Student: How does a small helical binder fit a surface where greasy side chains lie among charged ones? That is the problem posed by this site on bacterial tRNA-specific adenosine deaminase.

The target sequence is: MGTDATPLPPPGAGDDARPGPVLSDHKAMGLALEEATAAMGHGDVPVGAVALLAGKVLAARHNEREARGDPTAHAELLALSDASAALGTWRLSDVTLVVTLEPCTMCAGALIASRLGRLVFGATDLKAGACGSLYNLCVDPRLNHEVPVTAGLRAAEASAQLWEFFADRRRAADNQLGYQHPGRRSIRPPRAP

The starting minibinder is: MVELSEEEKERLKEFLAGVMLRAYREHMERGEEISDEDYAEEIARLVRELAERVFPGESPEEVFERVLAYLAEEGDDDLRRALEEYLRR

Modelled complex:
Amino acid sequence: MGTDATPLPPPGAGDDARPGPVLSDHKAMGLALEEATAAMGHGDVPVGAVALLAGKVLAARHNEREARGDPTAHAELLALSDASAALGTWRLSDVTLVVTLEPCTMCAGALIASRLGRLVFGATDLKAGACGSLYNLCVDPRLNHEVPVTAGLRAAEASAQLWEFFADRRRAADNQLGYQHPGRRSIRPPRAP
Amino acid sequence: MVELSEEEKERLKEFLAGVMLRAYREHMERGEEISDEDYAEEIARLVRELAERVFPGESPEEVFERVLAYLAEEGDDDLRRALEEYLRR
Repeated sequence: MGTDATPLPPPGAGDDARPGPVLSDHKAMGLALEEATAAMGHGDVPVGAVALLAGKVLAARHNEREARGDPTAHAELLALSDASAALGTWRLSDVTLVVTLEPCTMCAGALIASRLGRLVFGATDLKAGACGSLYNLCVDPRLNHEVPVTAGLRAAEASAQLWEFFADRRRAADNQLGYQHPGRRSIRPPRAP
Repeated sequence: MVELSEEEKERLKEFLAGVMLRAYREHMERGEEISDEDYAEEIARLVRELAERVFPGESPEEVFERVLAYLAEEGDDDLRRALEEYLRR
């Protein structure tokens, strides 16, 4: 029983009738952190991003640079692209992007280009971050759009996730370098027999 | 022996996660594996560059002592030793 009928929008309503829960920023960051965990499964730095319209999830993505061999496959860009596709428009002025790590210059430019409504991020990126660290592009009045920014939401969790990713990679590298010093006490995995 | 409060450990973890991320990006962009010596070099460089901004009122030397204590508490002796060796240069 096919139908191309769409329910009539309620007169004067501005609310979104999409299925799924309405998420607070805090809960959306939790989903972004879960997405970031998925990135580690394919050797990517754990960054996750969630796009929301009126608290409903439009997209949930994670860093896929290694997985796709694509230097631009950052969680933010993938989430913005998916959000645009879901809404059928490039203009994301009512969308909130929640991301575990401060956006770089490339992604901050994409937020501006998409006319993003609001940015929420977790951990600060001291040497690549363009939303308060190295640059502050989202609120630069010389550009043709400003994005309100909430920084530091659940930053400790996002930072711990990054720390764990790099700690695991150092332990793997130590094992590959061979047996050099007995008695090390760390969280690295046991050596293979 | 330097003891770290829970607040100091959280600040150090956040700072070090950022340092590790930068070191990883630089080496992976060149297709290189990253070693403990590479992480130690980046720690030393960023502490010297950013210590006053990130840890107001602390000298780079004070921050290095806290980083070394943190690495010891985490049991990361290889990175701790690499950093100690780099700092002796």

Tutor: It has to cover nonpolar surface while giving nearby charges a partner or access to water. At the start, the binder's first helix lies across the target's V45, W163 and F166. The structures and effects on binding here are all a prediction model's guesses, presumably sensible but not measured.

Student: What does R to E at position 25, in that first helix, do?

Tutor: R25 starts in a salt bridge with the target's D125. The predicted effect is positive, and this becomes the working design, the base for further swaps. The binder shifts, and E25 pairs with target R65 in place of the binder's E29. An acid probably suits a spot so near that arginine.

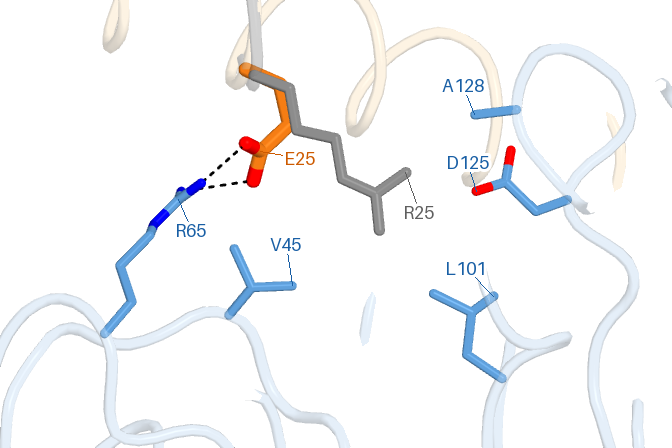
R to E at position 25 near target R65 and D125, with the old side chain gray, the new one orange and target residues blue. Here and below, any dashes link polar atoms that lie close in one sampled model; a bond that most other predictions lack is treated as absent in the text.

Student: And A to N at position 17, on the same helix?

Tutor: A17 rests against target S159. This swap has a negative predicted effect, so alanine stays. N17 gains backbone hydrogen bonding to the target and touches its L162 and W163, but the binder moves and its E49 loses a salt bridge to target K127. The spot may be too tight for a larger, polar residue.

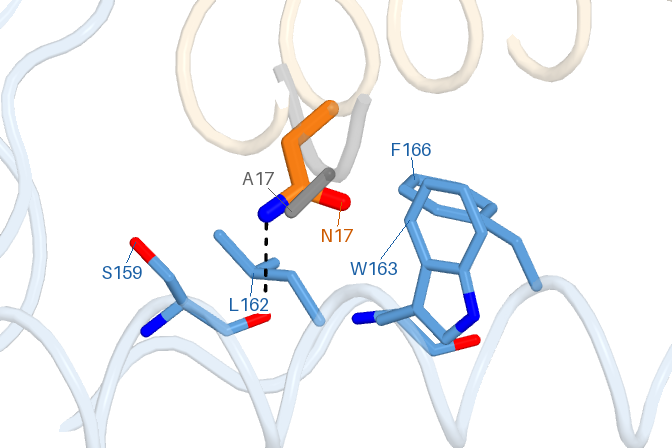
A to N at position 17, with target S159, L162 and W163.

Student: What about E to S at position 25?

Tutor: E25 pairs with target R65. The predicted effect is negative. Serine hardly reaches the arginine and the binder shifts, suggesting that a short, neutral side chain cannot replace the charge pair.

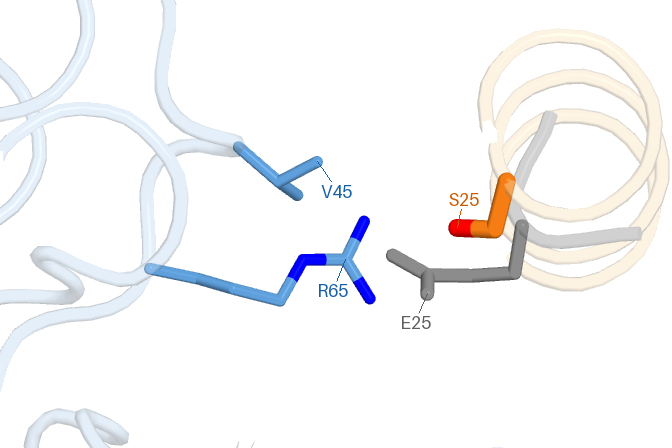
E to S at position 25, beside target V45 and R65.

Student: And E to K at position 25?

Tutor: Again the swap replaces the partner of target R65. Here the predicted effect is strongly negative, and the binder cannot be placed with confidence. Repulsion from R65 is plausible, though the original arginine did allow a modelled complex. E25 stays.

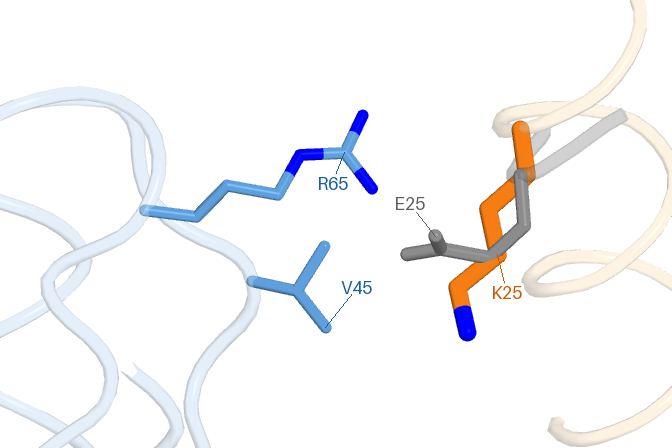
E to K at position 25, with target V45 and R65.

Student: In the loop after the first helix, how does E to D at position 33 fare?

Tutor: E33 only grazes target Q176 and L177. The predicted effect is about neutral, and the swap is not kept. D33 has no lasting contact with the target, so probably little is at stake.

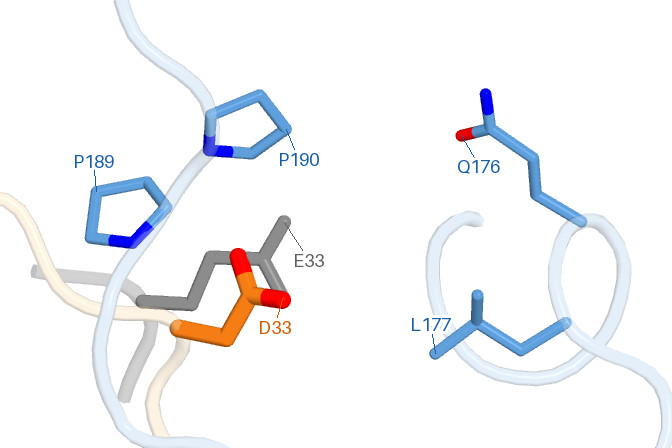
E to D at position 33, with target Q176 and L177.

Student: What happens with E to I at position 49, in the second helix?

Tutor: E49 forms a salt bridge with target K127. The predicted effect comes out negative. I49 finds no steady partner, and the binder shifts, losing contacts that include its L46 against target K127 and its L79 against target R170. The charge pair may help hold this helix in place.

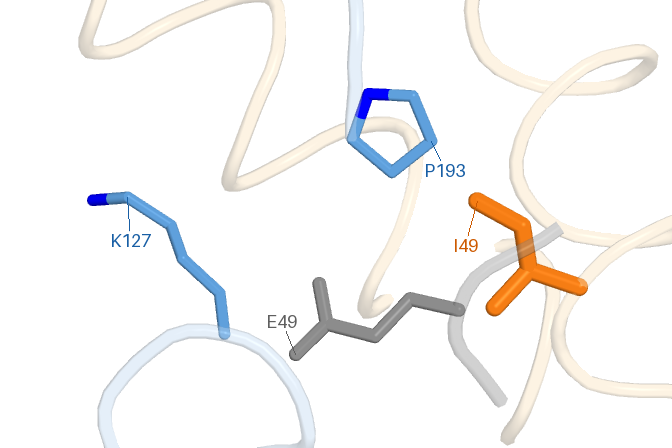
E to I at position 49, with target K127 and P193.

Student: And E to Y at position 49?

Tutor: The same bridge to target K127 is involved, and the predicted effect is negative too. Y49 makes no stable contact, although binder E14 gains a hydrogen bond to target T124. Both replacements lack the charge, which is the likely common cause, and E49 stays.

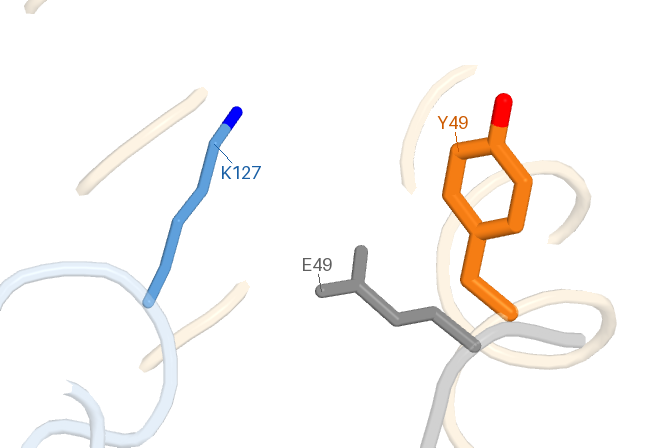
E to Y at position 49, with target K127.

Student: Back in the loop, what about E to S at position 33?

Tutor: The glutamate still just brushes target Q176 and L177. The predicted effect is essentially nil. S33 settles against target A173, apparently too modest a contact to matter, and the working design keeps E33.

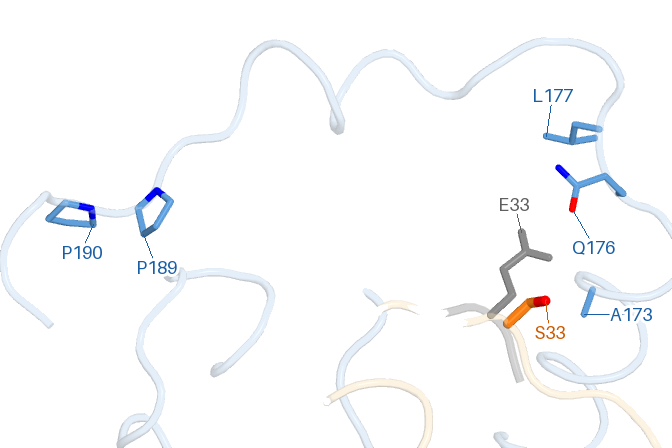
E to S at position 33, with target A173, Q176 and L177.

Student: How about K to L at position 13, in the first helix?

Tutor: K13 lies against target A160. The predicted effect is positive, and L13 joins the working design. Leucine touches target S159, A160 and W163, so a nonpolar side chain probably fits this patch better. The binder also shifts: its E14 gains a hydrogen bond to target T124, its Y24 loses one to R169, and its Y70 leaves W163.

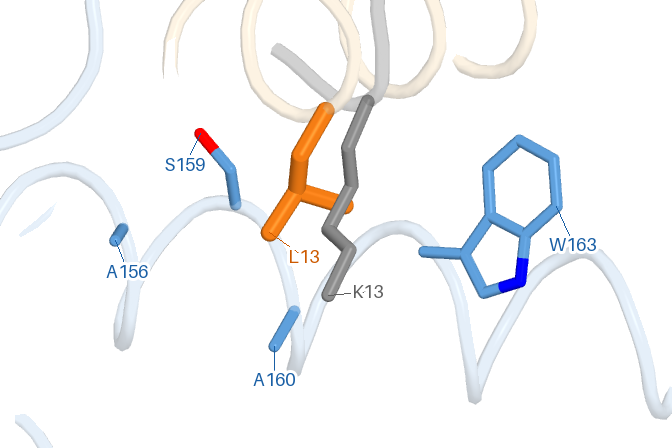
K to L at position 13, with target S159, A160 and W163.

Student: Further along that helix, what does M to D at position 28 do?

Tutor: M28 has no consistent contact with the target. This design shows a positive predicted effect, so D28 is carried forward. It joins E25 in pairing with target R65. That seems to outweigh the like charge of target E66 nearby, and a shift that takes binder Y24 off target R169.

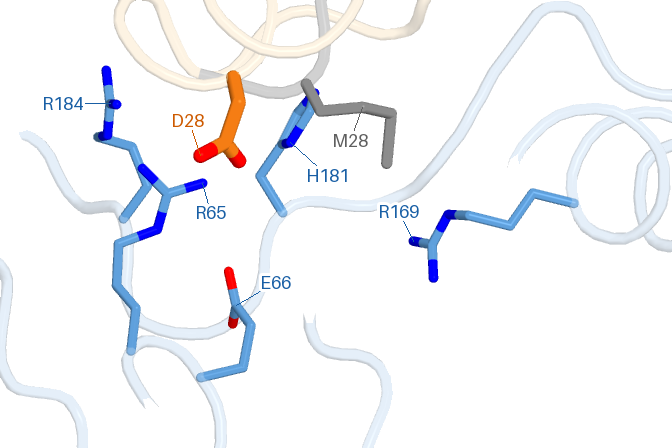
M to D at position 28, with target R65, E66 and R169.

Student: And Y to W at position 24?

Tutor: Y24, also in the first helix, sits against target V45 and F166. The predicted effect is negative by a large margin, so tyrosine stays. Tryptophan touches the same residues, but the binder moves and its E25 parts from target R65. The bigger ring may fit only by displacing the helix.

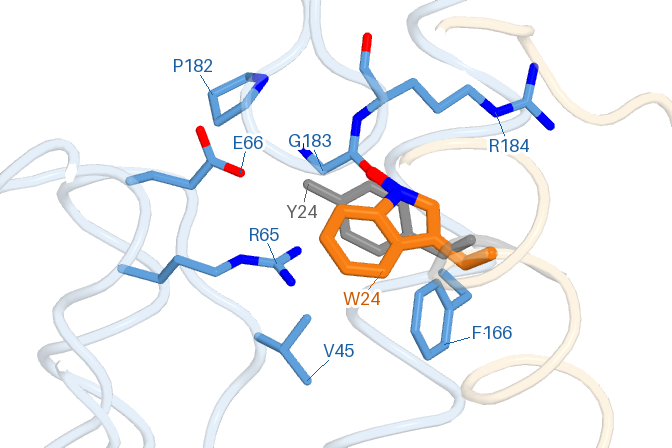
Y to W at position 24, with target V45, R65 and F166.

Student: What about I to P at position 34, in the loop?

Tutor: I34 makes no steady contact with the target. The predicted effect is positive, and P34 enters the working design. Proline has no steady contact either, but binder E33 now forms a salt bridge with target R169, and binder Y24 rests on that arginine again. Proline restricts the backbone, so it may hold the loop in a useful shape.

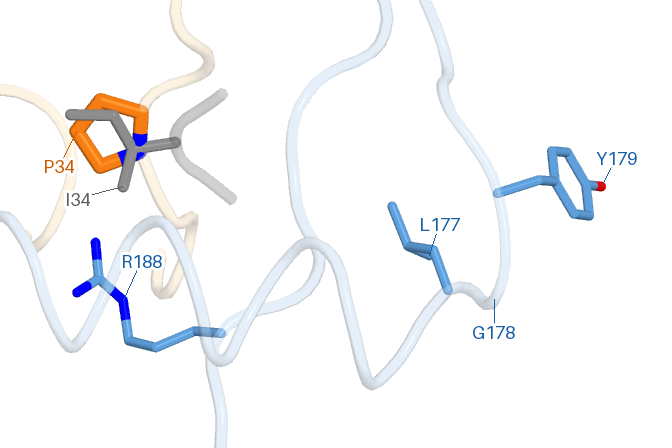
I to P at position 34, with target L177, G178 and Y179.

Student: How does Y to G at position 24 turn out?

Tutor: Y24 now touches target V45, F166 and R169. The swap's predicted effect is negative, and it is dropped. Glycine scarcely meets F166, the binder shifts, and its E25 loses target R65. Lost packing and a more flexible helix could both contribute.

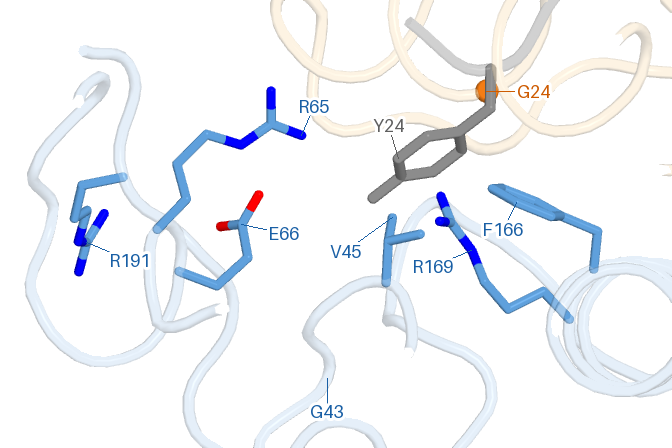
Y to G at position 24, with target V45, F166 and R169.

Student: And L to I at position 21?

Tutor: From the first helix, L21 nestles against target V45 and F166. The predicted effect is negative, so leucine remains. Isoleucine keeps F166 but trades V45 for the target's L101 and L162. Those contacts don't clearly explain the result, though branching near the backbone may suit the helix less well.

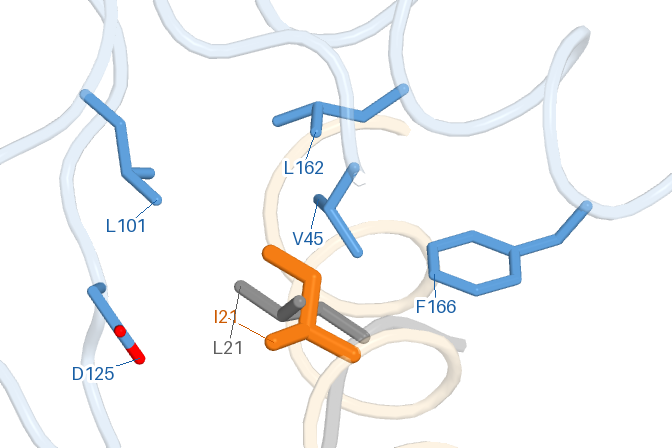
L to I at position 21, with target V45, L101, L162 and F166.

Student: Next door, what does M to D at position 20 do?

Tutor: M20 lies on the rings of target W163 and F166. The predicted effect is strongly negative, and methionine stays. D20 still touches both and pairs with target R170, but binder D36 loses its own bridge to that arginine. Burying a charge against aromatic rings probably costs much more than an exchanged salt bridge returns.

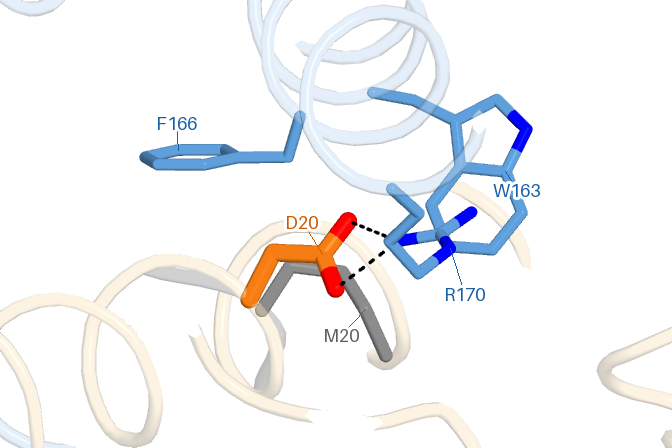
M to D at position 20, with target W163, F166 and R170.

Student: Which design is best overall?

Tutor: The one combining K to L at position 13, R to E at position 25, M to D at position 28 and I to P at position 34. Against the start, the predicted effect is strongly positive, and the interface is modelled with confidence.

Its sequence is: MVELSEEEKERLLEFLAGVMLRAYEEHDERGEEPSDEDYAEEIARLVRELAERVFPGESPEEVFERVLAYLAEEGDDDLRRALEEYLRR

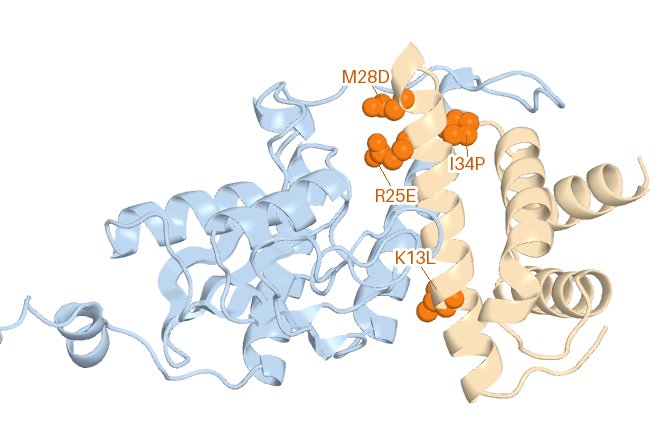
The whole final complex, with the target pale blue, the binder pale orange and side chains that differ from the start as orange spheres.

Student: So what does this target want from a binder?

Tutor: The predictions favor a largely nonpolar face on the first helix: L13 and M20 on target W163, with M20, L21 and Y24 covering the patch formed by target V45 and F166. Shape seems to matter, with small alanine preferred at 17, leucine over isoleucine at 21, and tyrosine over tryptophan or glycine at 24.

Around that face, they favor acids opposite the target's bases: E25 and D28 for R65, and E49 for K127. Binder D36 and D76 also pair with target R170, though no swap tests them. Proline is favored at 34, perhaps for setting the loop. They argue against a basic or short neutral residue at 25, losing the acid at 49, and putting an acid on the aromatic patch at 20, even when it finds a salt bridge.